# A helical minibinder for a TfoX N-terminal domain

The target, from the TfoX N-terminal domain-containing protein of a Cytophagales bacterium: MTSPSEVLASIAEQQPDVYKLGKTFGNPCLKLVSTNKVPVMAREASIVLKLPQETINMLLKEEGNRMYIPMTGKPMKEWLEVPDTYAHRWEALIGEATAFIQTS

The starting binder, 65 residues long: MDEELERFYKEIMMEFVKTGDIEAVRRKLEARRDEISPEEIDNTVDFMEEYKEDEQEDAAKKKNQ

Modelled complex:
Amino acid sequence: MTSPSEVLASIAEQQPDVYKLGKTFGNPCLKLVSTNKVPVMAREASIVLKLPQETINMLLKEEGNRMYIPMTGKPMKEWLEVPDTYAHRWEALIGEATAFIQTS
Amino acid sequence: MDEELERFYKEIMMEFVKTGDIEAVRRKLEARRDEISPEEIDNTVDFMEEYKEDEQEDAAKKKNQ
Repeated sequence: MTSPSEVLASIAEQQPDVYKLGKTFGNPCLKLVSTNKVPVMAREASIVLKLPQETINMLLKEEGNRMYIPMTGKPMKEWLEVPDTYAHRWEALIGEATAFIQTS
Repeated sequence: MDEELERFYKEIMMEFVKTGDIEAVRRKLEARRDEISPEEIDNTVDFMEEYKEDEQEDAAKKKNQ
């Protein structure tokens, strides 16, 4: 199974005009080349993405998806944690997060 | 991630939650620039500022309730 960080690295390699690799809180992330905004971060067994609320609401109905809680804080709005049990959906979700962060 | 670095991030996040002082956070991150790149510092600060904005919006909603 390919790790979350390996998935992000692969996407950046395949689409270097759109994404570059970065880090946030020591976690690998993708940055948009055009804006330097971060749509997604990789954790040990999940990714954390900035998504529209309606998309988050739908995904929260599925077991294992959860609002992201940074360190010891409260859940952040618009950031969803998606575990590797849904890794087959990550690339599509990253594309949606990318579109969202460019229109926010 | 190195266990000591993770503890450092937790500590500065807790301090920022308490004080709201993003400049103090940035100074602490920059003191470790041999371990934390300028790019990572910017990303981390941006995320923390977004967290604070969410917190302020929640406080405003509670005030209006």

The target's site combines strand residues, including K23, T24, K31, K50 and W79, with loops that carry F25, G26 and the stretch from P70 to E78. Nonpolar side chains such as F25, P70, M76 and W79 lie among lysines and exposed backbone groups. The binder lays helix 3 across this surface, while helix 1 reaches target F25, P70 and M71.

Every structure and binding outcome here comes from prediction, and none from measurement. Each candidate adds substitutions to the working design, the best so far, and is compared with it.

## 1. Y9->S/E50->N

Binder Y9, in helix 1, rests against target F25. Binder E50, in helix 3, forms a salt bridge with target K50, hydrogen-bonds to W79 and touches M76, although it also lies near the like-charged E78.

After Y9->S/E50->N, the binder is predicted to bind far more loosely, and the starting design stays. The model finds no reliable placement on the target. Losing an aromatic ring and a charge pair together could explain this, but their shares cannot be separated.

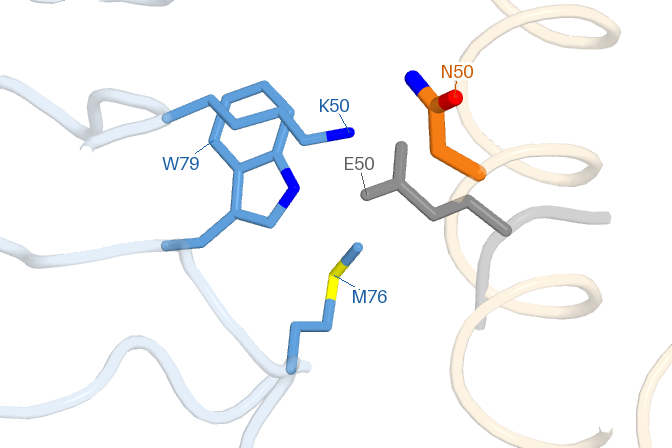
E50->N beside target K50, M76 and W79, with the old side chain gray, the new one orange and target residues blue. Here and below, any dashes link polar atoms that lie close in one sampled model; the description keeps to bonds found in a majority of the models.

## 2. N43->Q/Y51->F

In helix 3, binder N43 hydrogen-bonds to target K31 and the backbone of K23, and touches T24. Binder Y51 lies along target P70, G73, K74 and M76, with a hydrogen bond to the K74 backbone.

In the presence of N43->Q/Y51->F, predicted binding appears greatly diminished, and the pair is set aside. Q43 only leans on target K31, while F51 stays against the loop without its hydrogen bond. The longer amide probably overshoots its partners, and phenylalanine has no hydroxyl to offer. Either loss may matter.

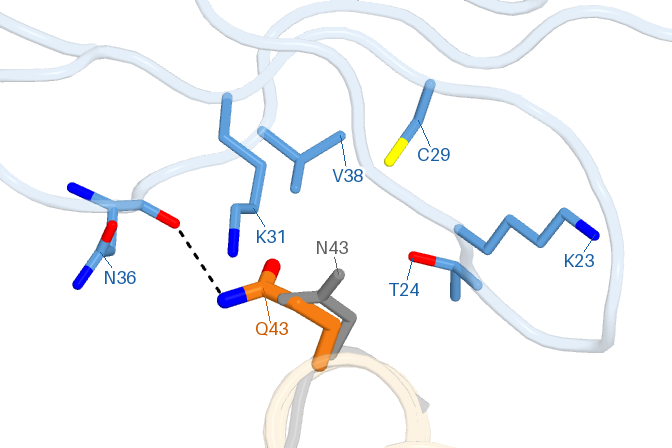
N43->Q with target K23, T24, C29, K31, N36 and V38.

## 3. E6->Q

Binder E6, in helix 1, has no lasting contact with the target.

E6->Q is expected to leave binding about as it is, and is not adopted. Q6 also stays clear. Contacts elsewhere shift toward target T72 and away from G73, with no evident net effect. A charge that has no partner seems to matter little.

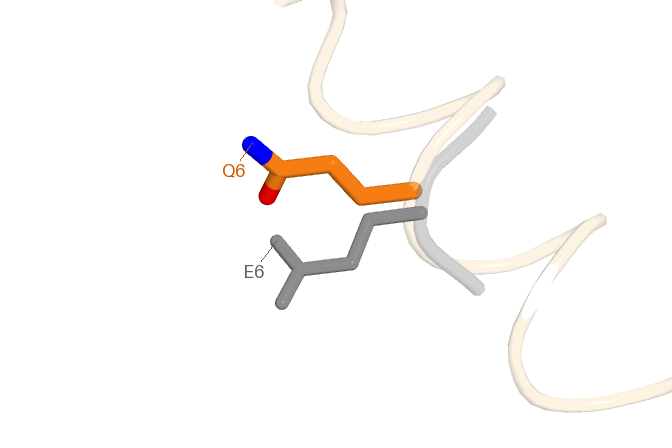
E6->Q, with no target residue near enough to draw.

## 4. M13->Y

From helix 1, binder M13 touches target F25, P70 and M71.

With M13->Y, modelled binding deteriorates against the working design, so methionine stays. Y13 reaches only target M71, and binder F47 loses touch with target P70. A flexible chain can probably follow this uneven nonpolar surface more closely than a rigid ring can.

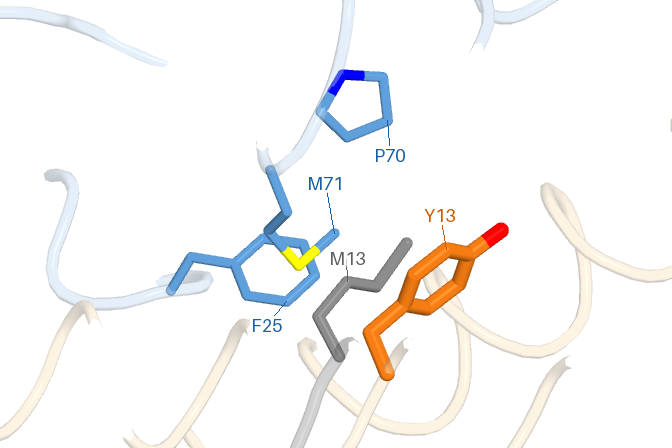
M13->Y with target F25, P70 and M71.

## 5. E40->Q/T44->L

Two helix 3 residues engage the target's backbone. Binder E40 lies against target K23 and hydrogen-bonds to the backbone of G26. Binder T44 touches target F25 and bonds to its backbone.

The E40->Q/T44->L variant is predicted to bind much worse and is dropped. Q40 and L44 still touch target K23 and F25 respectively, but both hydrogen bonds vanish. Backbone groups covered by a binder need polar partners to replace water, so these losses are a plausible cause, though neither substitution is isolated.

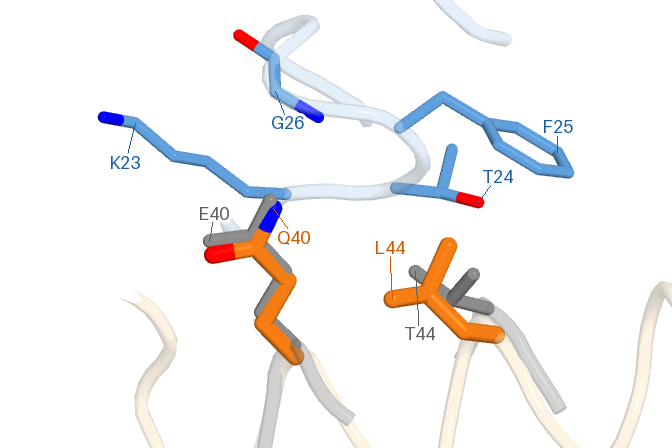
E40->Q/T44->L with target K23, T24, F25 and G26.

## 6. E39->D

Binder E39, in helix 3, lies against target K31 and forms a salt bridge with it.

After E39->D, the binder is predicted to bind more tightly, and this candidate becomes the working design. D39 makes the same contacts, so they do not explain the gain. One possibility is that the shorter side chain gives up less freedom when it pairs with the lysine.

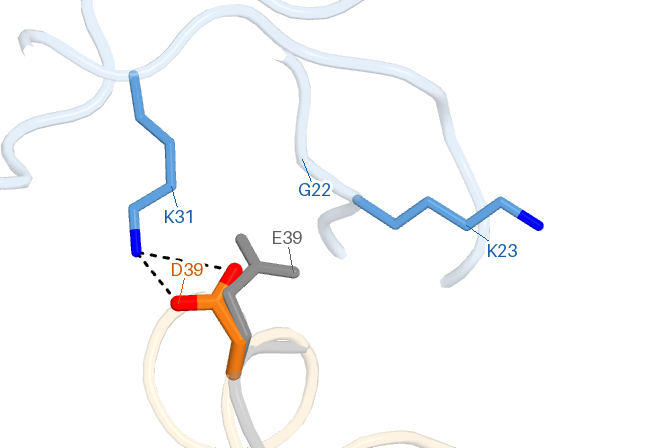
E39->D with target G22, K23 and K31.

## 7. D42->N

Binder D42 sits in helix 3 without a persistent partner on the target.

In the presence of D42->N, predicted binding appears essentially unaffected, and D42 stays. N42 finds no partner either. Although its neighbor at binder position 43 is engaged, this side chain seems to lie outside the interface.

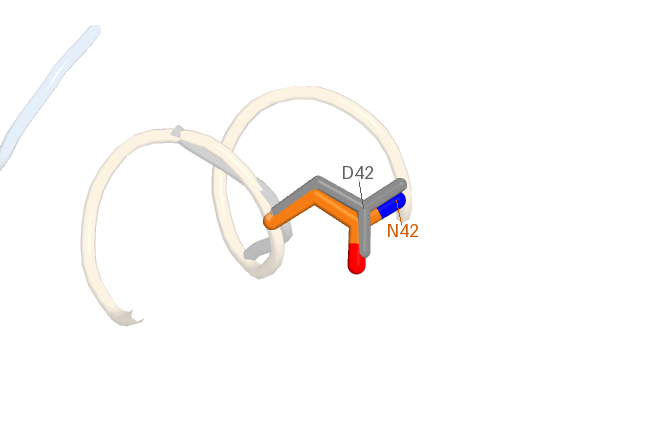
D42->N, with no target residue within drawing range.

## 8. M14->L

In the working design, binder M14 of helix 1 touches target T72.

M14->L is expected to leave binding much the same, and is not carried forward. L14 meets the same threonine. This peripheral contact apparently accepts either nonpolar side chain, as the two are similar in size.

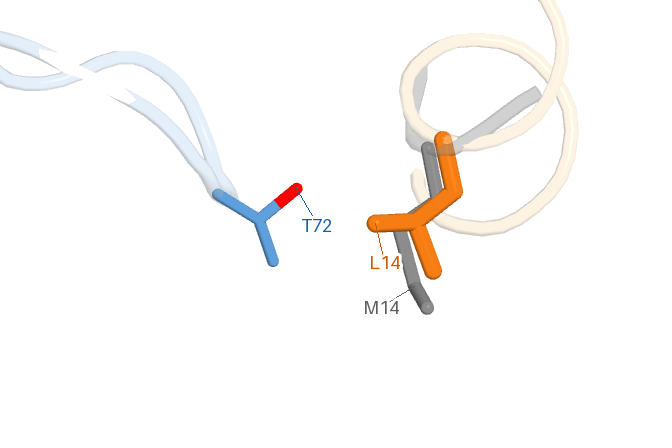
M14->L beside target T72.

## 9. I12->V/D54->Q

Binder I12, in helix 1, makes no regular target contact. Binder D54, in helix 3, touches target K77 and hydrogen-bonds to its backbone.

With I12->V/D54->Q, modelled binding improves, and both substitutions enter the working design. Q54 keeps the old contacts, adds a hydrogen bond to the target's P75 backbone and lies against M76. An amide can donate as well as accept hydrogen bonds, which suits an exposed loop. The gain comes despite losses elsewhere, including the salt bridge from binder E57 to target K77. V12 remains off the interface, making Q54 the likelier contributor, but neither is tested alone.

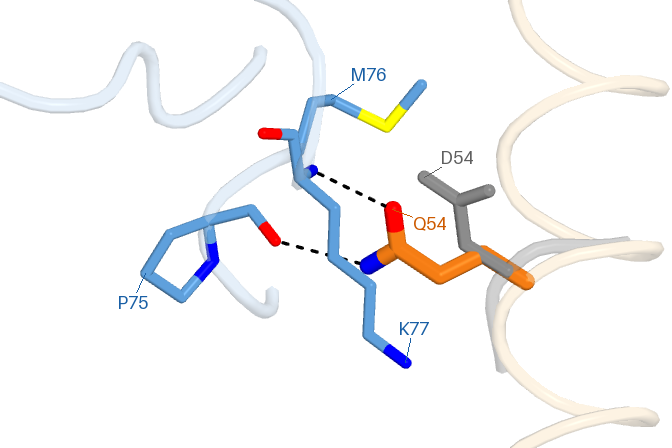
D54->Q with target P75, M76 and K77.

## 10. N43->L/Q54->S

Binder N43 links target K31 and the K23 backbone through hydrogen bonds. Binder Q54 bonds to the backbone of target P75 and K77 and touches M76.

The N43->L/Q54->S variant is computed to bind worse and is dropped. L43 touches target G22 and K31, but its side chain cannot hydrogen-bond. S54 retains only the bond to the target's K77 backbone, probably because it is too short to span the loop. Both losses may contribute.

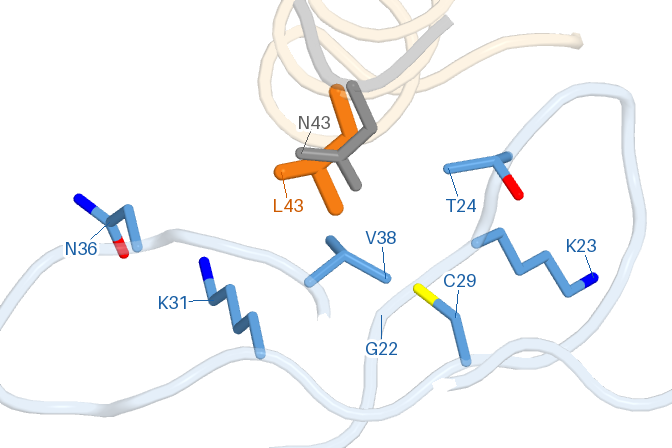
N43->L with target G22, K23, T24, C29, K31, N36 and V38.

## 11. M14->L/E40->W

Binder M14 touches target T72, while binder E40 lies against target K23 and bonds to the G26 backbone.

After M14->L/E40->W, the binder is expected to bind far more loosely, and the working design stands. No dependable bound arrangement emerges. Since M14->L alone is neutral in an earlier working design, suspicion falls on W40, whose bulky ring seems a poor replacement for a carboxylate beside the target's backbone.

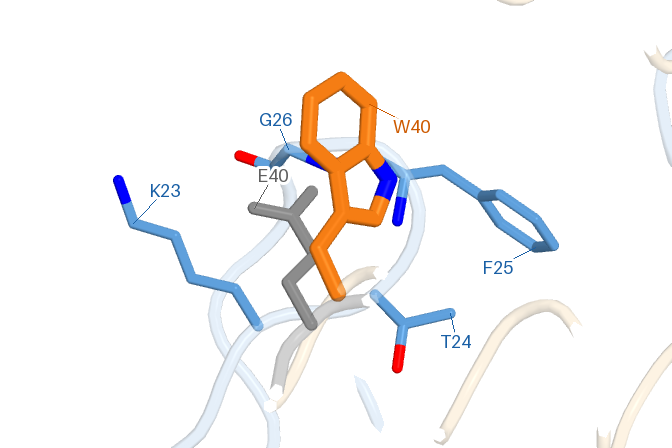
E40->W with target K23, T24, F25 and G26.

## 12. D39->E/F47->W

Binder D39 pairs with target K31. Binder F47, in the middle of helix 3, sits among target F25, M41, Y68, P70, M76 and W79.

In the presence of D39->E/F47->W, predicted binding appears sharply diminished, and neither substitution is kept. E39 preserves the salt bridge, but reverses the favorable change of candidate 6. W47 retains the old neighbors except target M41, and binder Y51 no longer lies against target K74. The larger ring may fit poorly, although the reversal at 39 probably bears part of the cost.

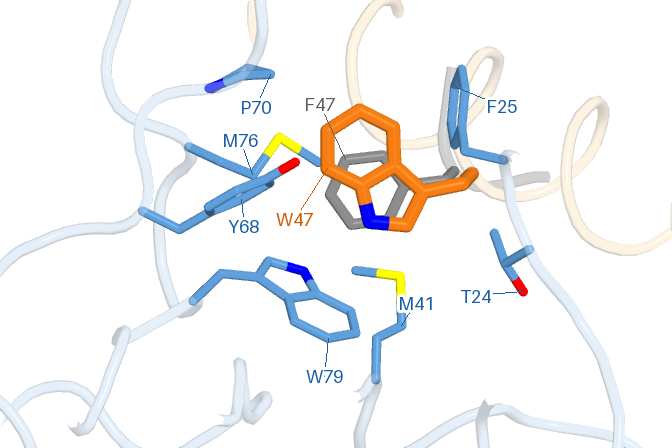
F47->W with target T24, F25, M41, Y68, P70, M76 and W79.

## 13. N43->Y

Binder N43 touches target T24 and hydrogen-bonds to K31 and the K23 backbone.

N43->Y is expected to weaken binding severely, so asparagine stays. Y43 lies against target T24, F25 and V38 and makes neither bond. Binder T44 also loses its bond to the target's F25 backbone. Glutamine, leucine and tyrosine all forfeit the asparagine's hydrogen bonds, which suggests that this position needs both a short reach and a polar tip.

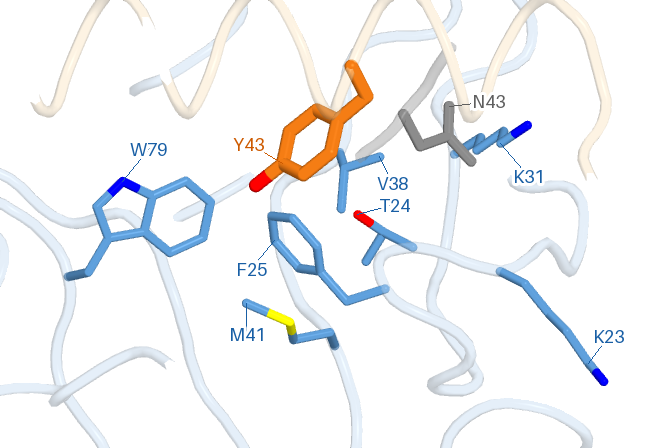
N43->Y with target K23, T24, F25, K31, V38, M41 and W79.

## 14. E40->G

Binder E40 runs alongside target K23 to reach the backbone of G26.

With E40->G, modelled binding deteriorates steeply, and the substitution is discarded. G40 only grazes target K23, and the hydrogen bond is gone. This single change suggests that the side chain at 40 does real work, although glycine may also destabilize the helix.

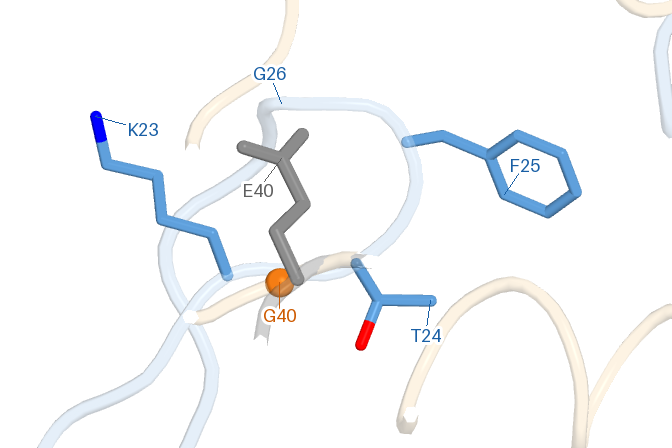
E40->G with target K23, T24, F25 and G26.

## 15. E40->Q/M48->S

Binder E40 engages target K23 and the G26 backbone. Binder M48, also in helix 3, rests on target F25.

The E40->Q/M48->S variant is predicted to bind far worse and is dropped. This time Q40 keeps both contacts, while S48 scarcely reaches target F25. Uncovering that ring may be costly, and so may removing a negative charge near target K23. Both candidates containing Q40 fare badly, but each carries a second substitution.

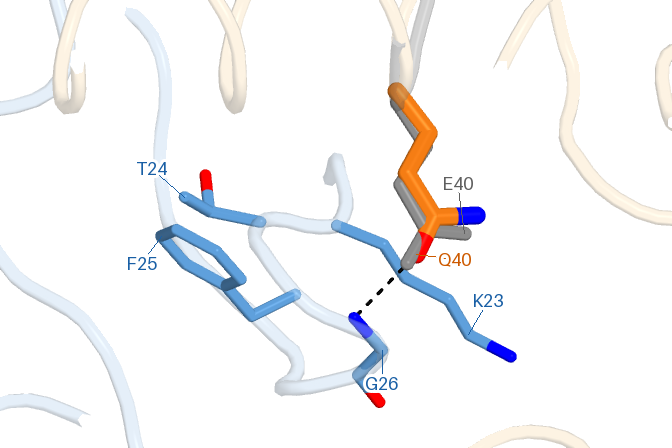
E40->Q with target K23, T24, F25 and G26.

## 16. E40->D/F47->I

Binder E40 touches target K23 and bonds to the G26 backbone, while binder F47 occupies the nonpolar patch formed by target F25, M41, Y68, P70, M76 and W79.

After E40->D/F47->I, the binder is predicted to bind more tightly, and both substitutions are carried forward. D40 touches target K23 and T24 and hydrogen-bonds to the backbone of both F25 and G26. I47 covers less ground, meeting only target F25, M76 and W79. Meanwhile binder M13 gains contact with target F25 and P70, and binder Y9 bonds to the target's G26 backbone. The smaller side chains may let the binder settle closer, but the credit belongs to the pair.

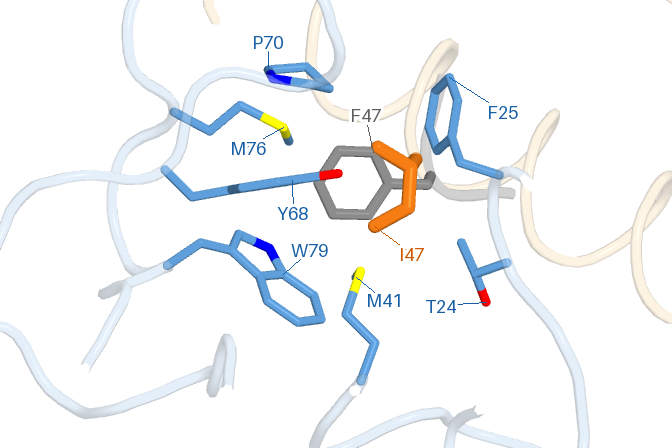
F47->I with target T24, F25, M41, Y68, P70, M76 and W79.

## The resulting design

The best design carries I12->V/E39->D/E40->D/F47->I/D54->Q. It is predicted to bind far better than the start, with a confidently modelled interface.

Its sequence: MDEELERFYKEVMMEFVKTGDIEAVRRKLEARRDEISPDDIDNTVDIMEEYKEQEQEDAAKKKNQ

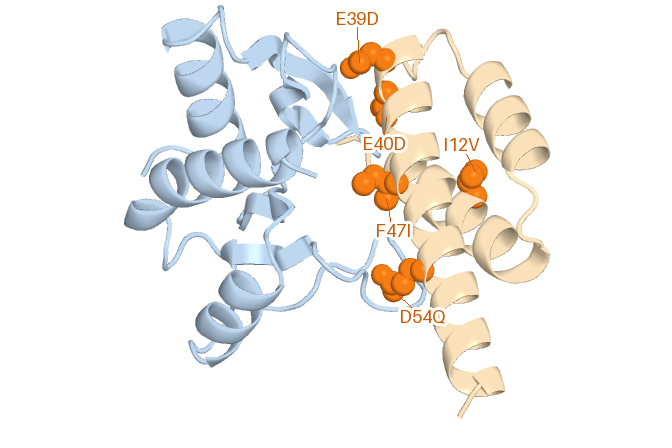
The whole final complex, with the target pale blue, the binder pale orange and the side chains that differ from the start as orange spheres.

## What this target wants

The predictions favor short polar side chains where helix 3 meets target K23 to G26 and K31. Aspartate at binder position 39 pairs with the lysine, while aspartate at 40, asparagine at 43 and threonine at 44 bond to the target's backbone.

Around target F25, they favor nonpolar cover from binder Y9, M13, I47 and M48. Farther along, the preferred design has binder E50 paired with target K50, and Y51 and Q54 bonded to the backbone of target K74, P75 and K77. Support for most of these choices comes from paired substitutions, so their individual weights are uncertain. Binder positions 6, 14 and 42 appear tolerant of conservative changes.

The clearest things to avoid are tyrosine at binder position 13 or 43 and glycine at 40. Tryptophan at 40 or 47 is also suspect, as is any change that leaves the target's backbone without a polar partner or uncovers its F25.